User: My target is ribosomal protein S4 of the 30S subunit, from DPANN archaea. What site does my minibinder cover?

Target: MKRQHKQYSKPKRPFDKPRIDEEAKVKEEFGLKNKKEIWRAESQIKVIRERAKKLIPASPEDQKALFNRLKKAGFDVDSIADVLSLNKNDYLNRRLQTIIFRKKLASTPKGARQLITHKKVLVNGNVVNSPSYLVPLELENQISLKKGKPVEVKKEIKQAPEAN

Starting binder: GREELMEVLIEAVREISEYVKDPYAQGFIELVKAQKGKEALKVVIAYYEMVKEDHGINDKEIKKRLKELLKKAKKLIEEEEKNQ

Backbone model:
């Protein structure tokens, strides 16, 4: 029996060395916890591409509805070809973890993950503690850090800041 | 010319779709025919890269032929742009 619902598919060739090497680079680049997060991104992109393929004979209005929905999710697409060109990295770029890092609210992707899991990140005023949360385009500029407890130990190991 | 470019791109779509028995093959052909120059190539490249990622393209002869077709299409487009 497969799981009740599955957000990813395992690779078809588990011992494919070029695949294994690429997955290790992606995991390091995005600061991911495990390869399952990569496989989830791949599966979600395949779902999106399948929708685009089914819409090839559809009206321009139906196609545009898909493009607009993807644009709201933060994917820059204007055509079927654009949607088919989306890949797992494009999906991973929409993760809260990745966006926190790109906005320089954390110095590393792993640092961004730690902030999120420790409930230091607000999206539209609400705490989000899932690094994999996909940030809608409209909320991308509403991400902030809790100002509560300062993290003095990270930056203030030396003398107290009162000298400045 | 344009007719040669279109023939090359449609041939590439047919090679890809036959290799994976794609039920969307005719849709892709019509999509390519509806585009011009660079946009038609963009469709074919997107299709090629998608199939490579999803299924792999492990037949060396097919991979070589597809790369040759795409290279020829890129050259034809570049020549058309230089002549404008």
């Amino acid at each position: 029996m497969k799981r009740q619902h599955k957000q990813y598919s395992k690779p078809k060739r588990p011992f494919d060395k070029p695949r294994i090497d690429e997955e290790a680079k992606v995991k390091e680049e995005f600061g991911l916890k495990n390869k399952k997060e990569i496989w989830r991104a791949e599966s979600q992109i395949k779902v999106i591409r399948e929708r685009a393929k089914k819409l090839i004979p559809a009206s321009p209005e139906d196609q545009k509805a898909l493009f607009n929905r993807l644009k709201k999710a933060g994917f820059d697409v204007d055509s079927i070809a654009d949607v088919l060109s989306l890949n797992k990295n494009d999906y991973l770029n929409r993760r809260l973890q990745t966006i926190i890092f790109r906005k320089k609210l954390a110095s590393t992707p792993k640092g961004a993950r730690q902030l999120i899991t420790h409930k230091k990140v607000l999206v539209n005023g609400n705490v989000v503690n899932s690094p994999s949360y996909l940030v809608p385009l409209e909320l991308e500029n509403q991400i902030s850090l809790k100002k509560g407890k300062p993290v003095e130990v990270k930056k203030e190991i030396k003398q107290a800041p009162e000298a400045n | 010319g344009r007719e040669e470019l279109m023939e090359v791109l449609i041939e590439a779509v047919r090679e890809i779709s036959e290799y994976v028995k794609d039920p969307y093959a005719q849709g892709f052909i019509e999509l390519v025919k509806a585009q011009k120059g660079k946009e038609a190539l963009k469709v074919v490249i997107a299709y090629y890269e998608m199939v490579k990622e999803d299924h792999g393209i492990n037949d060396k002869e097919i991979k070589k032929r597809l790369k040759e077709l795409l290279k020829k299409a890129k050259k034809l487009i570049e020549e058309e742009e230089k002549n404008q």

Expert: It covers a mostly helical surface, where the target's nonpolar Ile56, Ile80, Ala81 and Leu84 lie beside its basic Lys46, Arg49, Lys53 and Lys54. Every structure and binding effect discussed here is computed rather than measured.

User: What happens to the binder with tryptophan in place of Tyr24, alanine in place of Lys42 and glutamate in place of Met50?

Expert: The modelled interaction gets much weaker. Originally, Tyr24 hydrogen-bonds to target Glu50, Lys42 pairs with target Asp82, and Met50 rests against target Arg49 and Lys53. The variant cannot be placed reliably, so its contacts are unknown.

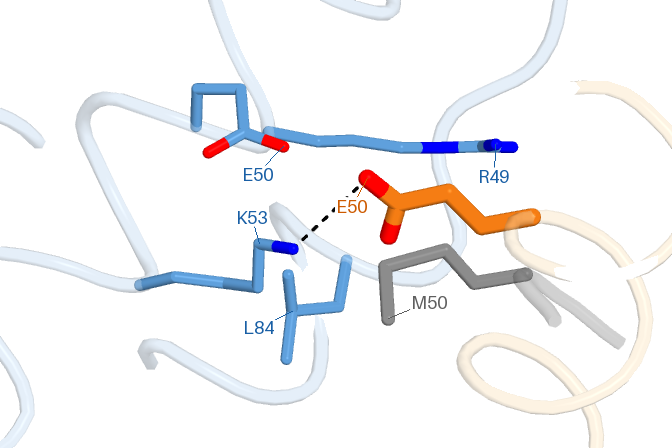
Glutamate in place of Met50, with the old side chain gray, the new one orange, and target Arg49, Glu50, Lys53 and Leu84 blue. These views use one predicted model apiece and draw its polar contacts as dashes; the text counts only contacts that most of the models share.

User: And isoleucine in place of Glu15, with serine in place of Ala34?

Expert: This variant is predicted to bind much more tightly and becomes the current lead. These positions, in helices 1 and 2, make no lasting target contact before or after, so their contacts don't explain the gain.

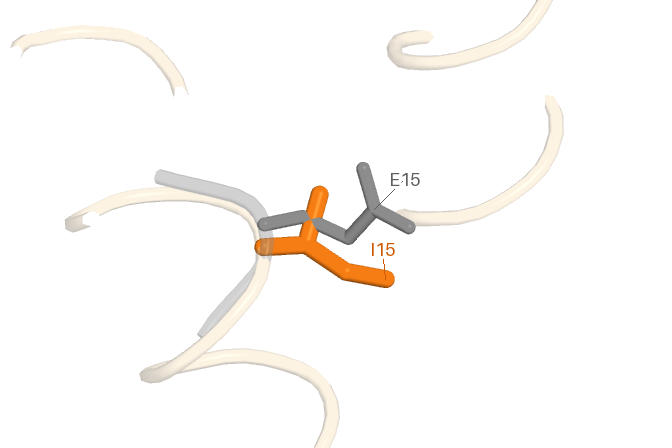
Isoleucine in place of Glu15, with no target residue close enough to show.

User: What about isoleucine in place of Leu31 and serine in place of Lys42?

Expert: A much weaker binder is expected, with no dependable pose. In the current lead, Leu31 lies against target Ile56 and Ile80. Isoleucine's branching may fit poorly there, and serine cannot reproduce Lys42's salt bridge.

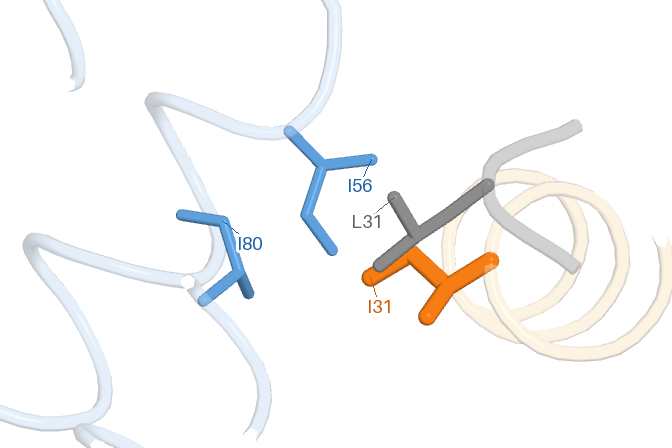
Isoleucine in place of Leu31, near target Ile56 and Ile80.

User: Glutamate in place of Tyr24, tyrosine in place of Ala46 and aspartate in place of Met50?

Expert: Together they are predicted to be strongly deleterious, and the complex is uncertain. Glutamate might repel target Glu50, while tyrosine could crowd target Ala81, where the binder's small Ala46 sits.

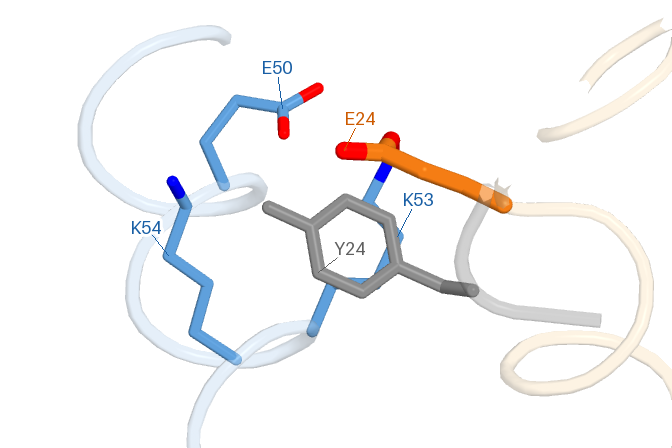
Glutamate in place of Tyr24, near target Glu50, Lys53 and Lys54.

User: How about phenylalanine in place of Gly27 and valine in place of Leu31?

Expert: That variant is far inferior by the score and has no trustworthy placement. Gly27, in helix 2, just grazes target Ile56, so a ring may lack room. Valine may also fall short of Leu31's nonpolar partners.

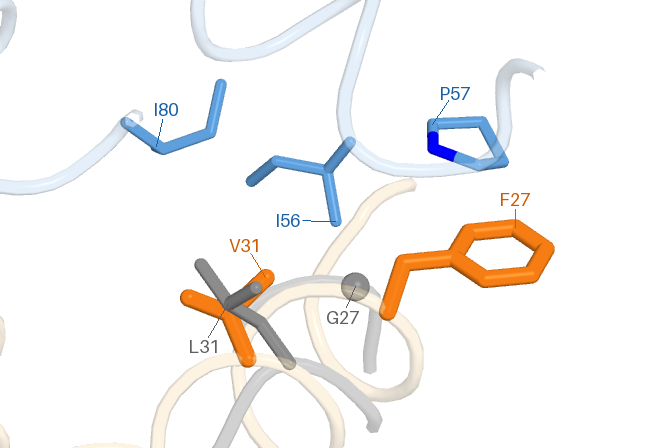
Valine in place of Leu31 and phenylalanine in place of Gly27, near target Ile56, Pro57 and Ile80.

User: Tryptophan in place of Tyr24, glutamate in place of Met50 and aspartate in place of Glu53?

Expert: Predicted binding is much weaker, and no clear arrangement emerges. Tryptophan lacks tyrosine's hydroxyl, and aspartate may be too short for Glu53's salt bridge to target Arg49, but no single cause is isolated.

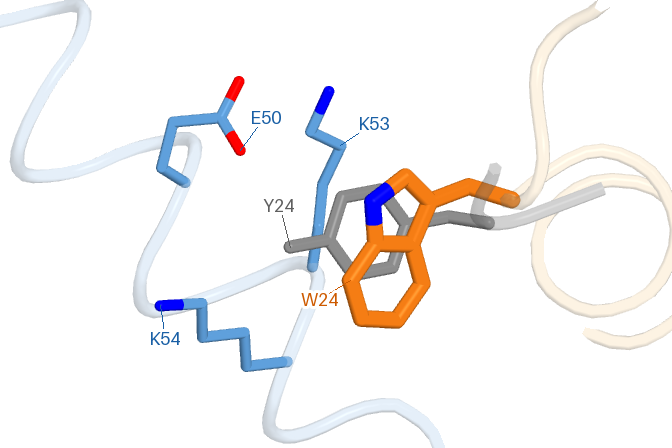
Tryptophan in place of Tyr24, beside target Glu50, Lys53 and Lys54.

User: What of tyrosine in place of Phe28, serine in place of Lys42 and phenylalanine in place of Glu53?

Expert: The modelled interaction weakens sharply, leaving the pose in doubt. Phe28 nestles against target Lys53, Ile56 and Leu84, where a hydroxyl may be unwelcome. The other substitutions remove charges used in salt bridges.

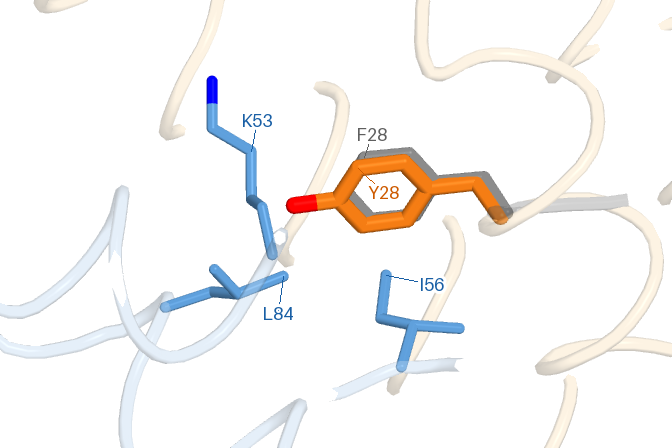
Tyrosine in place of Phe28, overlaid on the earlier design's pose beside target Lys53, Ile56 and Leu84.

User: Just glycine in place of Ala46?

Expert: Alone, it is predicted to be strongly deleterious. Alanine's methyl group in helix 3 meets target Ala81, whereas glycine only brushes target Leu84 and Ser85. Binder Asp22 gains a salt bridge to target Lys53, but Tyr24 loses target Glu50. The methyl probably helps seat or stiffen the helix.

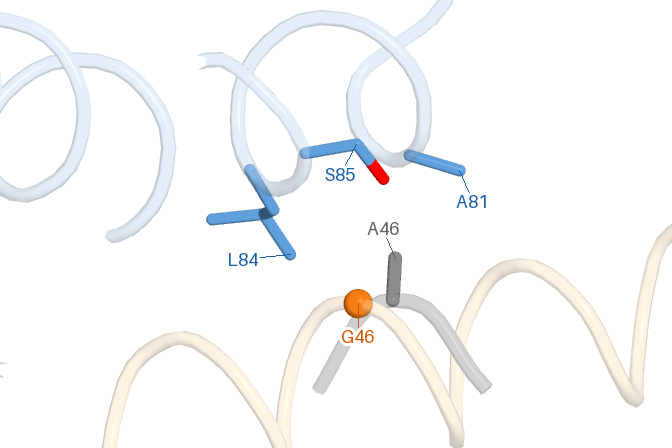
Glycine in place of Ala46, near target Ala81, Leu84 and Ser85.

User: Phenylalanine in place of Leu31, plus proline in place of Asp54?

Expert: This is expected to be a far weaker binder, with no credible docking. Asp54 touches target Lys46 and pairs with target Arg49. Proline removes that charge and may distort helix 3, while phenylalanine could overfill Leu31's space.

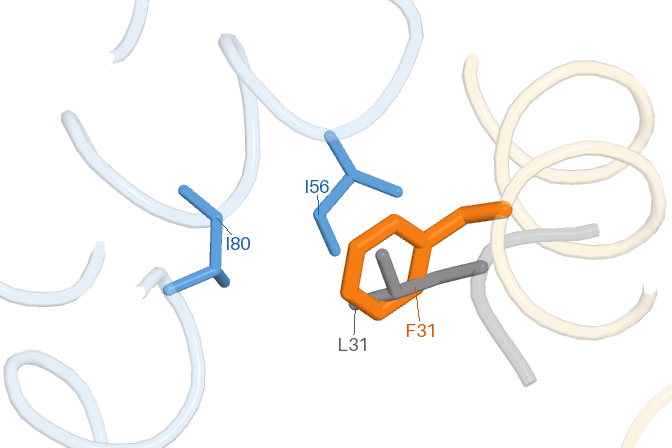
Phenylalanine in place of Leu31, beside target Ile56 and Ile80.

User: Glycine in place of Lys21, isoleucine in place of Phe28 and alanine in place of Ser34?

Expert: The variant is predicted to bind more weakly. Ile28 keeps target Lys53 and Ile56 but misses Leu84, and Tyr24 loses target Glu50. Binder Asp22 newly pairs with target Lys53, and binder Glu53 reaches target Asn87 and the Lys88 backbone. Positions 21 and 34 make no steady contact, yet could still contribute.

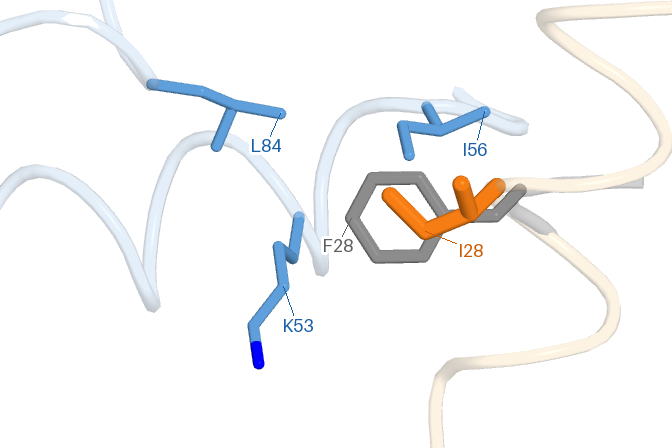
Isoleucine in place of Phe28, near target Lys53, Ile56 and Leu84.

User: What does leucine in place of Lys42 do?

Expert: It makes the modelled interaction much weaker. Lysine lies along target Ala81 and pairs with Asp82, while leucine only skims Ala81. Both reach and charge plausibly matter here.

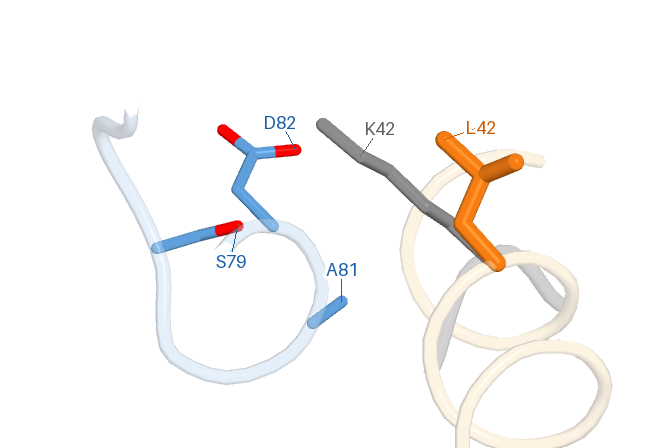
Leucine in place of Lys42, near target Ser79, Ala81 and Asp82.

User: Isoleucine in place of Ala46, with glutamine in place of Glu53?

Expert: By the score, this is far inferior. The binder shifts, with Ile46 meeting target Leu84 and Ser85 instead of Ala81, and Gln53 hardly reaching target Arg49. Binder Asp54 gains a salt bridge to target Lys46, but Tyr24, Leu31 and Lys42 all lose packing. Added bulk may displace the helix.

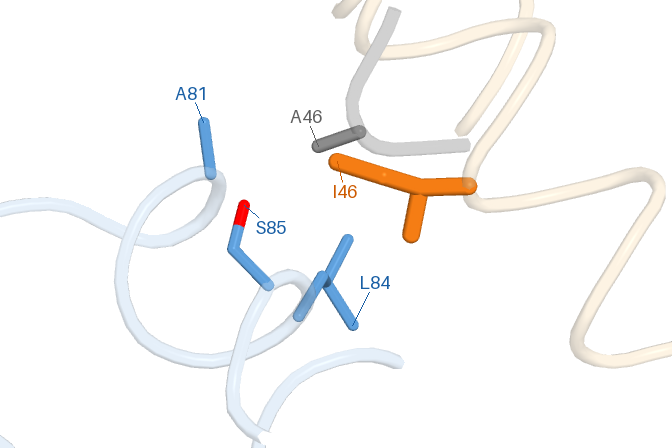
Isoleucine in place of Ala46, beside target Ala81, Leu84 and Ser85.

User: Glycine in place of Lys21, tyrosine in place of Met50 and alanine in place of Glu53?

Expert: Much weaker binding is predicted, without a reliable structure. Met50 and Glu53 both engage target Arg49, so losing a flexible chain and an acid together may leave that arginine poorly matched.

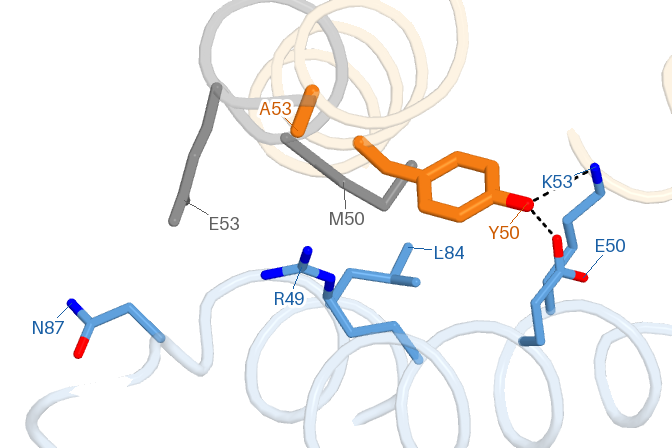
Tyrosine in place of Met50 and alanine in place of Glu53, near target Arg49, Lys53 and Asn87.

User: And aspartate in place of Met50 by itself?

Expert: It is predicted to be highly deleterious. Asp50 forms a salt bridge with target Lys53, but target Arg49 loses both methionine's packing and its pairing with binder Glu53. Even this basic patch seems to need some nonpolar contact.

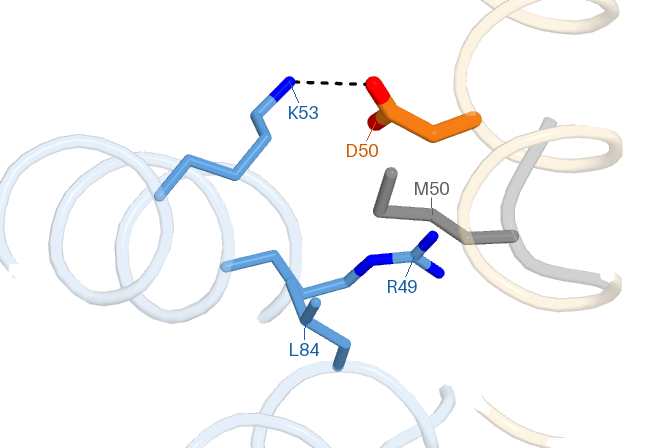
Aspartate in place of Met50, near target Arg49, Lys53 and Leu84.

User: Glutamate in place of Leu31, lysine in place of Glu49 and glutamate in place of Asp54?

Expert: This variant is expected to be a stronger binder and becomes the current lead. Glu31 still touches target Ile80, though not Ile56, and binder position 49 has no steady partner either way. Glu54 keeps aspartate's contacts with target Lys46 and Arg49. Its extra reach might help, but the contacts don't reveal which substitution matters.

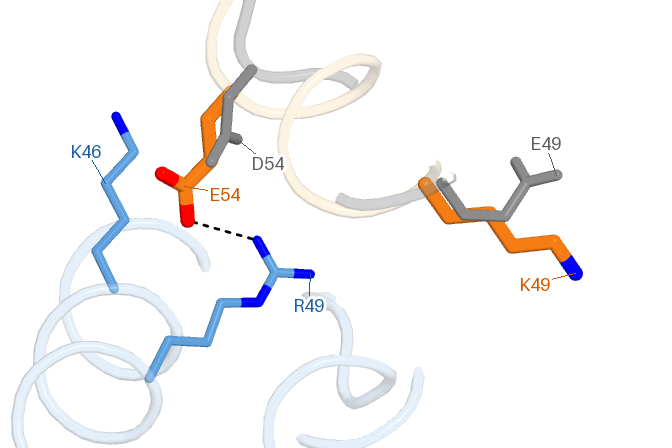
Glutamate in place of Asp54 and lysine in place of Glu49, with target Lys46 and Arg49.

User: Alanine in place of Ser17, glycine in place of Ala46 and tyrosine in place of Met50?

Expert: The modelled interaction becomes far weaker, and its geometry is unresolved. Ser17 has no steady target contact, whereas Ala46 meets target Ala81 and Met50 meets target Arg49. Glycine is a plausible cause, given its earlier effect alone.

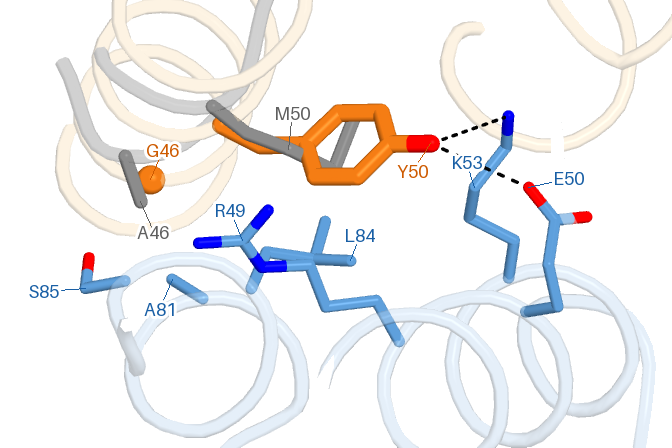
Tyrosine in place of Met50 and glycine in place of Ala46, near target Arg49, Lys53, Ala81 and Leu84.

User: Leucine in place of Phe28?

Expert: That is predicted to be beneficial, and it joins the current lead. Leucine retains target Lys53 and Ile56 but gives up Leu84, which binder Ala46 now touches. Binder Glu31 gains target Ile56, and Asp22 pairs with target Lys53. A smaller side chain may let its neighbours settle closer.

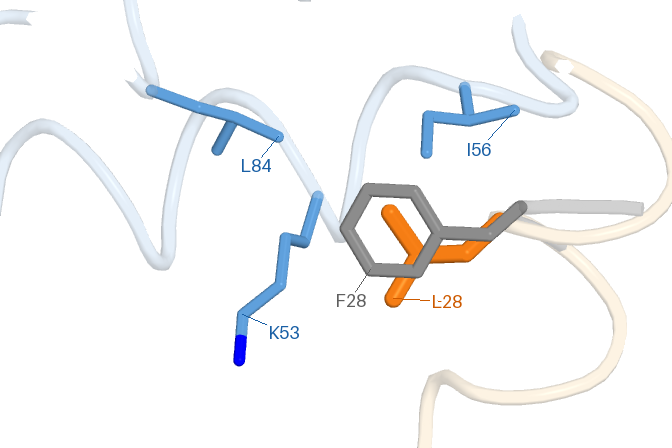
Leucine in place of Phe28, beside target Lys53, Ile56 and Leu84.

User: Which design is best overall, and what does this target want?

Expert: The current lead, which is predicted to bind far more tightly than the start. It carries Ile15, Leu28, Glu31, Ser34, Lys49 and Glu54.

Final binder: GREELMEVLIEAVRIISEYVKDPYAQGLIEEVKSQKGKEALKVVIAYYKMVKEEHGINDKEIKKRLKELLKKAKKLIEEEEKNQ

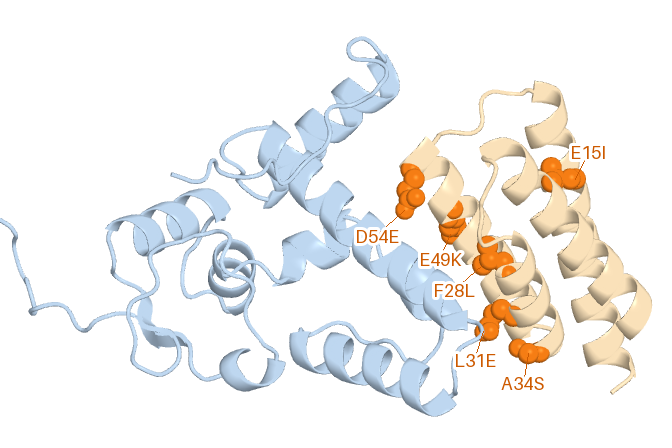
The final complex, with the target pale blue, the binder pale orange and side chains that differ from the start as orange spheres.

The predictions favor closely fitted packing bordered by charge. On the binder, that means leucine at 28 against target Ile56, alanine at 46 against target Ala81 and Leu84, and methionine at 50 along target Arg49 and Lys53. Position 31 accepts leucine or glutamate beside target Ile80. Lysine is preferred to leucine at 42, although its salt bridge is absent from the final model.

Around these, binder Tyr24 hydrogen-bonds to target Glu50, while acids at 22, 53 and 54 pair with the target's basic Lys53, Arg49 and Lys88, though none of these binder positions is varied alone. Ile15 and Ser34 are favored as a pair, for unexplained reasons.

The predictions argue against glycine at 46 and aspartate at 50. Less certainly, since the evidence comes from combined substitutions, they also disfavor bulk at 27 or 46, replacing Tyr24, and removing the charge at 53 or 54.